Substitutions in a nanobody against the KH-like domain of Der

The surface this nanobody covers, on the KH-like domain of the GTPase Der from Chlamydia felis, has three parts: a helical face of mixed polar and nonpolar residues, a loop region carrying histidine, proline and arginines, and a strand bearing adjacent tyrosines.

Target sequence: RKVPTPVVNKTLASALQKHHPQVINGRRLRIYYAIHKTATPFQFLLFINAKSLLTKHYECYLKNTLKTSFNLYGIPFDLEIKEKA

Starting nanobody: QLQLVESGGGLVQAGGSLRLSCTASGRLLAAGWFRQGPGKEREFVASINLLTGSTYYADSVKGRFTISRDNAKNTLYLQMNSLKSEDTAVYYCAKARFVDLLSPLDDESDYDVWGKGTRVTVSS

Backbone model:
């Protein structure tokens, strides 16, 4: 099962609008885009401006959003974070 | 260096339609249209995230204007329907600095390459 890239990103855009990330040291987390990298194991890849701006609480929020939106209950999945240099 | 060239501007009667084109000399990840009316500051019209297909519109043009892209070409379009006299402006195509899922890309500071503009005049 593969989630199309536009679907992943629309889901995340909605989550960001519902609950904005906190400003940390005058900077806001920017999420550039995400992809569904693999289905076995189920893995998403998220490209952001800086890992220091992604709190554990906010990462959990994003993971929960993906879990609920794509019906991944009881399925191990991973969210890999990459900084866009 | 990336270049943007707008075309399709002209004189049109109120209630009419016009389609603007913007041809890019290189690859775009996100883009938008802005306009500047006589004696006014430049204002946001529409944006498109070319990675997701998501679009965003200023309230003043929602339902009347449509931003789109020709997948076969590096060309953006702005279809303008039900035109009003307040739509009279120079319309600018612009390339976004980056793609950001939270931002509707509705601020001039989101953009780093601008076209020269094409004039649209809506007469009564």
């Amino acid at each position: 099962r593969k989630v199309p890239t536009p679907v992943v990103n629309k889901t995340l855009a909605s989550a960001l609008q519902k609950h904005h990330p906190q400003v940390i040291n005058g900077r806001r987390l920017r999420i550039y885009y995400a992809i569904h990298k693999t289905a076995t194991p189920f893995q998403f890849l998220l490209f952001i401006n800086a890992k220091s701006l992604l709190t554990k609480h906010y990462e959990c929020y994003l993971k929960n959003t993906l879990k609920t939106s794509f019906n991944l209950y009881g399925i191990p999945f991973d969210l890999e974070i990459k900084e866009k240099a | 260096q990336l270049q943007l060239v707008e075309s399709g501007g002209g004189l049109v009667q109120a209630g009419g339609s016009l389609r603007l084109s913007c041809t890019a000399s290189g690859r775009l990840l996100a883009a938008g249209w802005f306009r500047q009316g006589p004696g006014k500051e430049r204002e946001f019209v529409a944006s498109i995230n070319l990675l997701t297909g998501s679009t965003y519109y200023a309230d003043s043009v929602k339902g009347r204007f449509t931003i789109s892209r020709d997948n076969a070409k590096n060309t953006l379009y702005l279809q303008m329907n039900s035109l009003k006299s307040e739509d009279t402006a120079v319309y600018y195509c612009a390339k976004a600095r980056f793609v950001d899922l939270l931002s509707p890309l509705d601020d001039e500071s989101d953009y780093d390459v601008w076209g020269k503009g094409t004039r649209v005049t809506v007469s009564s």

Numbering runs sequentially along each chain and follows no antibody scheme. Every structure described here, like every gain, loss or lack of change in binding, is computed rather than measured.

At the start, binder Leu51 and Thr52 rest on target Tyr33 and Asn9, respectively. Binder Phe98 lies against target Arg30 and Tyr32, and binder Asp100 pairs with target Arg28 and Arg30. Binder Leu101 and Leu102 reach the helix. Each mutant is made from, and compared with, the best design so far, called the reference.

For the p.Thr52His + p.Leu102Ser mutant, we expect weaker binding than for the reference. No reliable bound model emerges, so the new contacts are unknown. Binder Leu102 covers target Leu16, Gln17, His20 and Arg28, which a small, polar serine may do poorly, although His52 could also contribute.

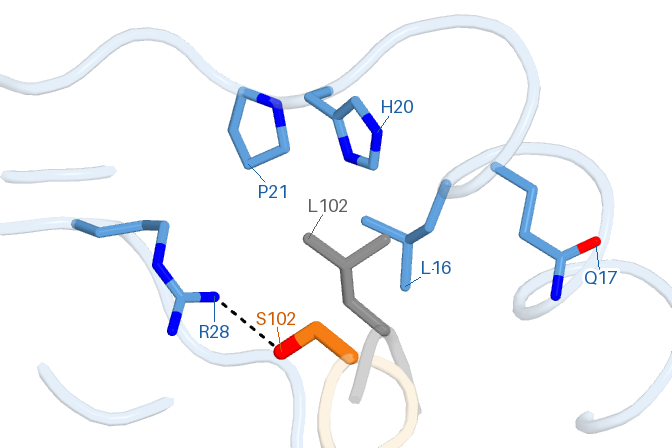
Binder p.Leu102Ser, with the old side chain gray, the new one orange, and target Leu16, Gln17, His20, Pro21 and Arg28 blue. These views use one predicted model apiece and draw its polar contacts as dashes; a bond that most other predictions lack is treated as absent in the text.

Once p.Leu51Gln + p.Leu102His is introduced, the predicted interaction weakens greatly. The binder's placement is again uncertain. Both substitutions make a contacting leucine more polar, suggesting a cost in nonpolar packing at target Tyr33, Leu16 or both.

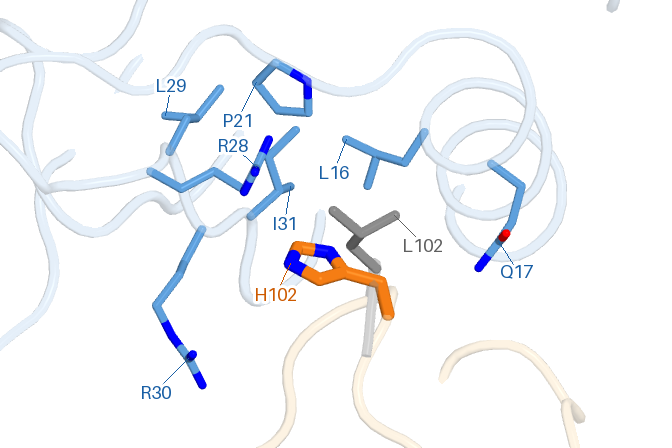
Binder p.Leu102His with target Leu16, Gln17, Pro21 and Arg28.

The predicted change in binding for p.Thr52Ile is essentially none, and the starting design remains the reference. Isoleucine keeps the contact with target Asn9 and adds Lys10. Elsewhere, gains and losses may cancel: binder Phe98 trades target Arg30 for Lys84, and binder Leu102 leaves target His20.

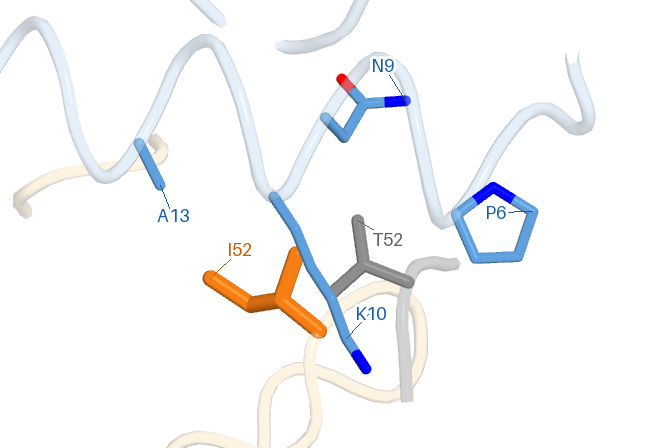
Binder p.Thr52Ile with target Pro6, Asn9, Lys10 and Ala13.

For p.Val99Ile, we expect slightly stronger binding, and this mutant becomes the reference. Valine only grazes target Ile31 and Tyr32, whereas isoleucine, one carbon larger, settles against Tyr32. Its extra reach plausibly explains the small gain.

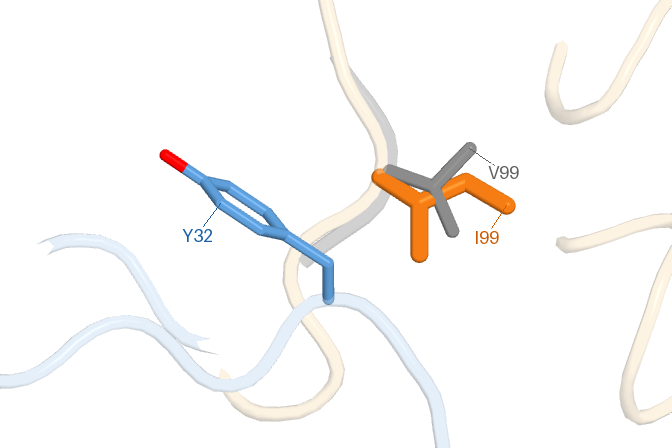
Binder p.Val99Ile with target Tyr32.

With p.Leu51Asn + p.Ile99Pro in place, the modelled interaction weakens. Asparagine still meets target Asn9 and Tyr33, but offers less nonpolar surface than leucine. Proline hardly reaches target Tyr32, and binder Leu102 loses its backbone hydrogen bond to target Gln17. Either substitution could be responsible.

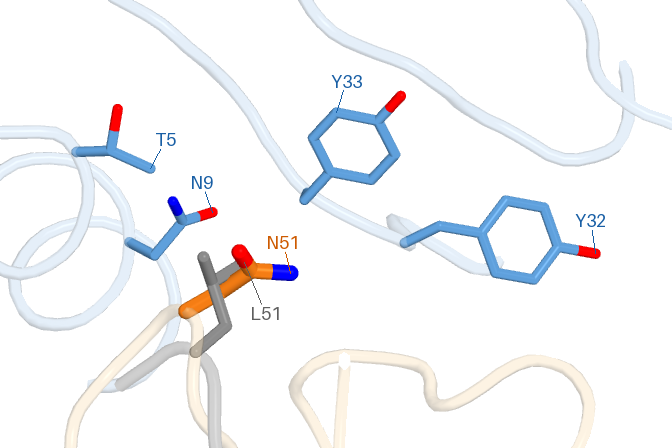
Binder p.Leu51Asn with target Thr5, Asn9, Tyr32 and Tyr33.

The computed effect of p.Thr52Ile, now alongside binder Ile99, is an increase in binding, and it is retained. Isoleucine again spans target Asn9 and Lys10, and the hydrocarbon stem of a lysine is a suitable partner for it. Binder Leu51 leaves target Tyr33. Since the same helix contacts earlier accompany no gain, the benefit seems to depend on the surrounding sequence.

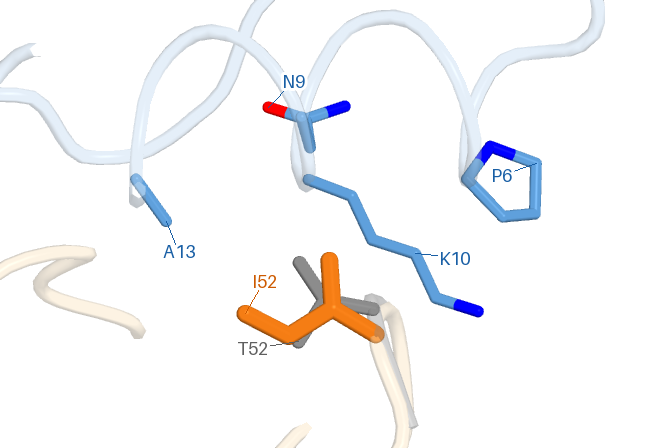
Binder p.Thr52Ile beside target Pro6, Asn9, Lys10 and Ala13.

For p.Leu102Tyr + p.Ser103Arg, binding is expected to be slightly stronger, and both are carried forward. Tyrosine preserves leucine's packing on target Leu16, Gln17, His20, Pro21 and Arg28, while hydrogen bonding to His20 and, through its backbone, to Gln17. Binder Ser103 only brushes target Arg28, but its replacement puts positive charge near target Arg30, and binder Asp100 loses its salt bridges. These electrostatic costs may limit the gain.

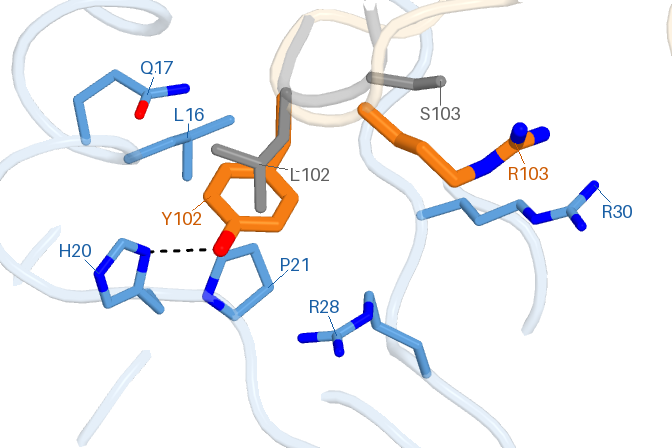
Binder p.Leu102Tyr + p.Ser103Arg with target Gln17, His20, Arg28 and Arg30.

Once p.Phe98Leu + p.Tyr102Ala is introduced, the predicted interaction weakens sharply. Binder Leu98 keeps target Tyr32 and adds Lys84, but alanine gives up the tyrosine's packing and hydrogen bonds. That loss is the likelier cause, and a restored salt bridge from binder Asp100 to target Arg30 does not compensate.

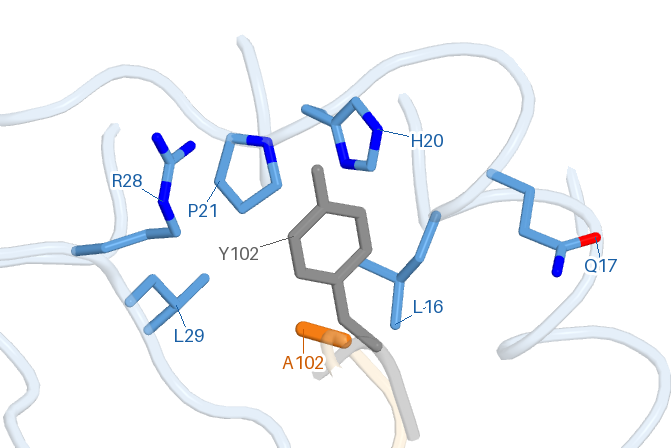
Binder p.Tyr102Ala with target Leu16, Gln17, His20, Pro21 and Arg28.

The predicted change for p.Tyr102Trp is a decrease in binding. Tryptophan still covers target Leu16, His20 and Pro21, but loses packing on Gln17 and Arg28 and the hydrogen bond to His20. The site apparently rewards tyrosine's shape and hydroxyl more than ring size.

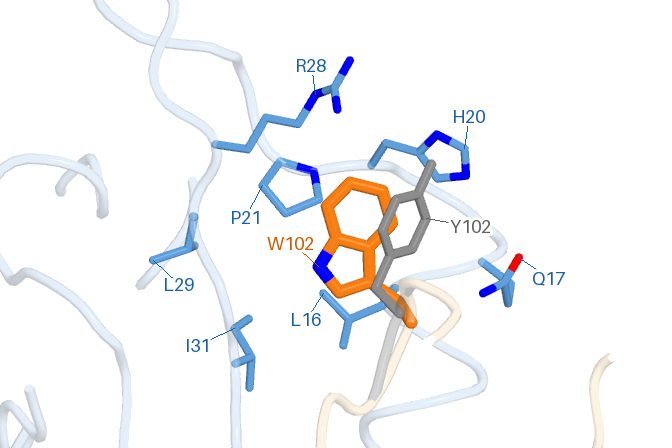
Binder p.Tyr102Trp with target Leu16, Gln17, His20, Pro21 and Arg28.

For p.Phe98Leu + p.Pro104Gly, we expect stronger binding, making this the new reference. Like phenylalanine, Leu98 lies on target Tyr32, and it gains a backbone hydrogen bond to target Arg30, which also pairs again with binder Asp100. Neither proline nor glycine at binder position 104 contacts the target consistently. Glycine may let the loop settle differently, but the two effects cannot be separated.

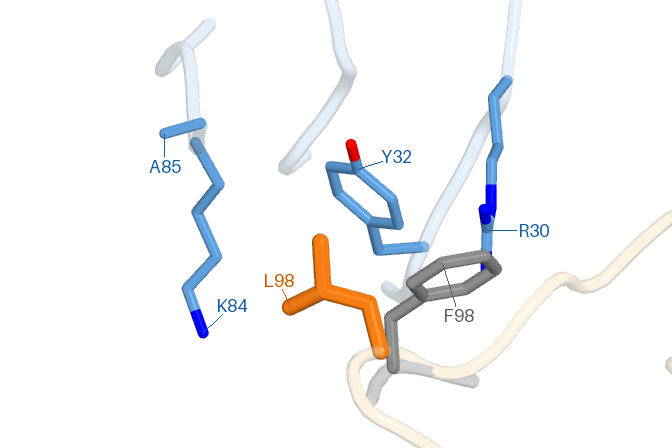
Binder p.Phe98Leu with target Arg30, Tyr32, Lys84 and Ala85.

On introducing p.Arg97Trp + p.Leu101Thr, the computed interaction becomes far weaker, and no dependable complex is found. Removing binder Arg97 should ease repulsion from target Arg30, though tryptophan may be too bulky. Binder Leu101 contacts target Asn9, Tyr32 and Tyr33 and bonds backbone to backbone with Ile31, an arrangement that a shorter, branched threonine may disturb.

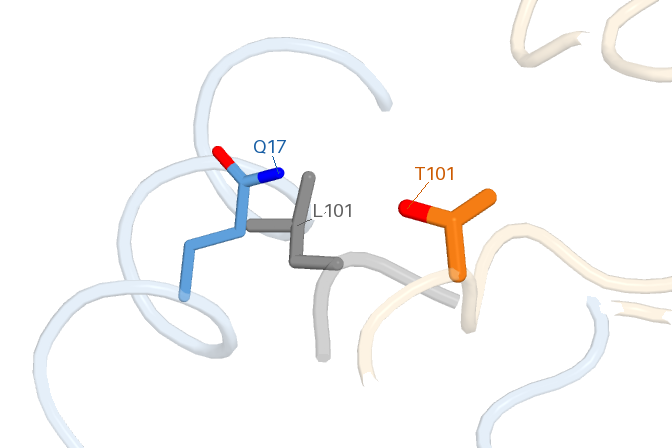
Binder p.Leu101Thr near target Gln17, with the old binder superimposed on the new pose.

The computed effect of p.Leu51Tyr + p.Asp100Gln is a large decrease in binding. With the binder's position unresolved, we can reason only from the reference. Neutral glutamine cannot replace the salt bridge to target Arg30, and tyrosine may crowd the spot where leucine meets target Thr5 and Asn9.

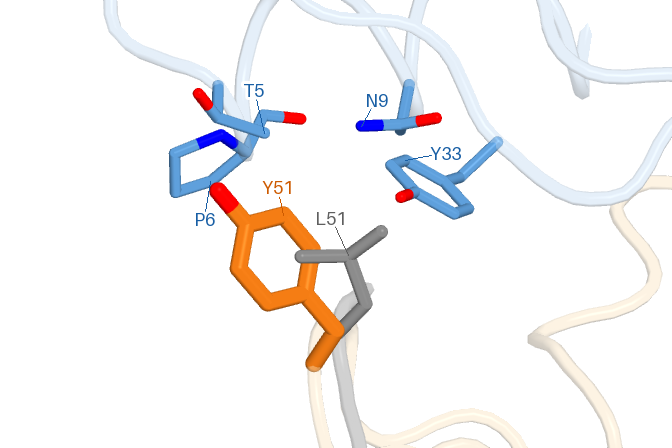
Binder p.Leu51Tyr with target Thr5, Pro6, Asn9 and Tyr33.

For p.Ile52Trp + p.Ile99Asn, we expect much weaker binding than for the reference. The model is too uncertain to show new contacts. Tryptophan may not fit where isoleucine meets target Asn9 and Lys10, and polar asparagine may pack poorly against target Tyr32 and Tyr33.

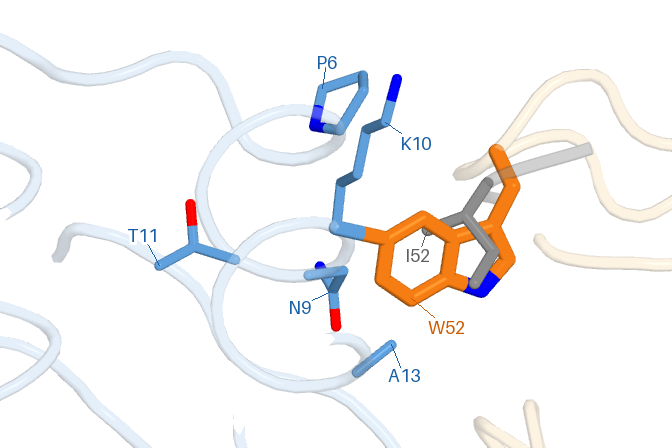
Binder p.Ile52Trp with target Pro6, Asn9, Lys10 and Ala13.

Once p.Ile99Val + p.Tyr102Leu restores two starting residues, the predicted interaction weakens. Valine keeps isoleucine's contacts, whereas leucine loses packing on target Pro21 and Arg28 and the hydrogen bonds to Gln17 and His20. This points to the tyrosine as the greater loss.

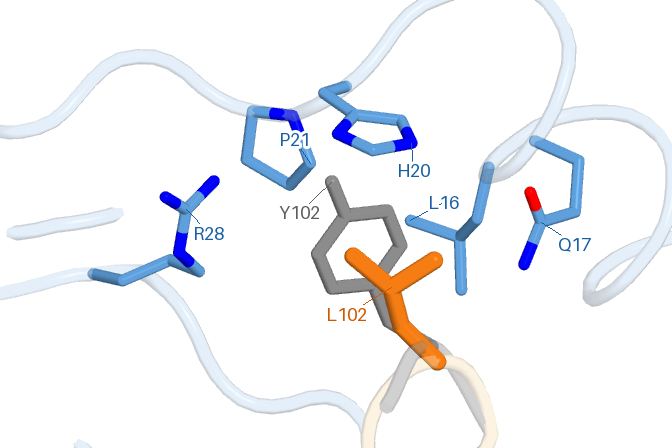
Binder p.Tyr102Leu with target Leu16, Gln17, His20, Pro21 and Arg28.

The predicted change for p.Asp100Trp + p.Tyr102Asp is a steep fall in binding, with no trustworthy bound structure. The pair removes the carboxylate facing target Arg30 and puts one where a ring covers target Leu16 and Pro21. Net charge is unchanged, suggesting that the placement of charge and bulk is what matters.

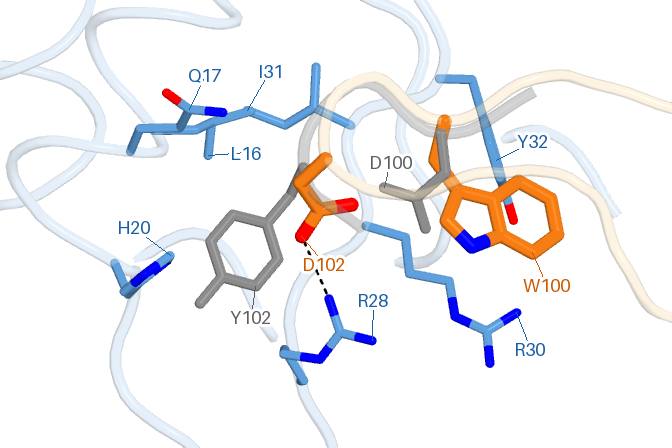
Binder p.Asp100Trp + p.Tyr102Asp with target Leu16, His20, Arg28 and Arg30.

For p.Ile99Pro + p.Asp106Tyr, we expect stronger binding, and both are kept. Proline retains target Tyr33 but loses Tyr32 and the backbone hydrogen bond to Arg30. Binder position 106 makes no lasting target contact before or after, so the contacts do not explain the gain. Pro99 also occurs in an earlier mutant predicted to be weaker, and cannot be credited alone.

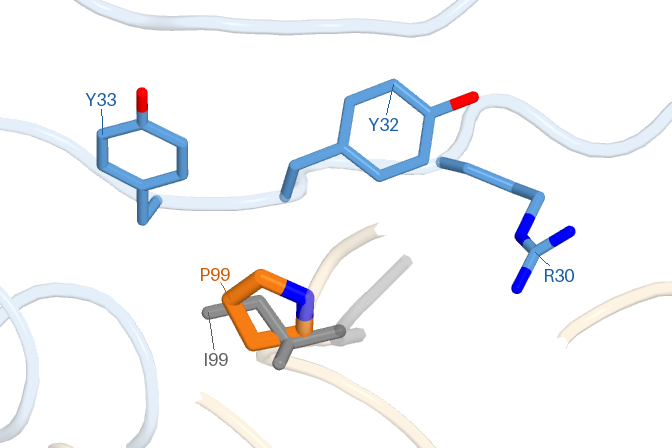
Binder p.Ile99Pro with target Arg30, Tyr32 and Tyr33.

This mutant is the best overall and is predicted to bind far better than the start, with a confidently modelled interface. It carries p.Thr52Ile + p.Phe98Leu + p.Val99Pro + p.Leu102Tyr + p.Ser103Arg + p.Pro104Gly + p.Asp106Tyr.

Final nanobody: QLQLVESGGGLVQAGGSLRLSCTASGRLLAAGWFRQGPGKEREFVASINLLIGSTYYADSVKGRFTISRDNAKNTLYLQMNSLKSEDTAVYYCAKARLPDLYRGLYDESDYDVWGKGTRVTVSS

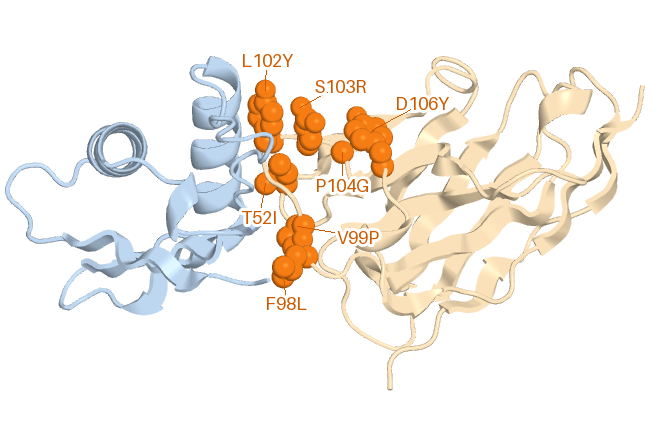
The final complex, with the target pale blue, the binder pale orange and side chains that differ from the start as orange spheres.

Against this target, the predictions favor tyrosine at binder position 102, where it both packs and hydrogen bonds around target Leu16, Gln17 and His20. They favor moderately sized aliphatic side chains nearby: binder Ile52 on target Asn9 and Lys10, binder Leu98 on target Tyr32, and binder Leu51 and Leu101 on target Tyr33, with the Leu101 backbone bonded to target Ile31. Target Arg30 suits acidic partners, supplied in the final model by binder Asp100 and Asp110. Binder position 99 accepts compact nonpolar residues, although Pro99, like Leu98, Arg103, Gly104 and Tyr106, is supported only in combination.

The predictions disfavor tryptophan at binder position 102. On the less direct evidence of paired substitutions, they also favor avoiding small or acidic residues there, polar residues at binder positions 51, 99 and 101, large rings at 52, and loss of the negative charge at 100.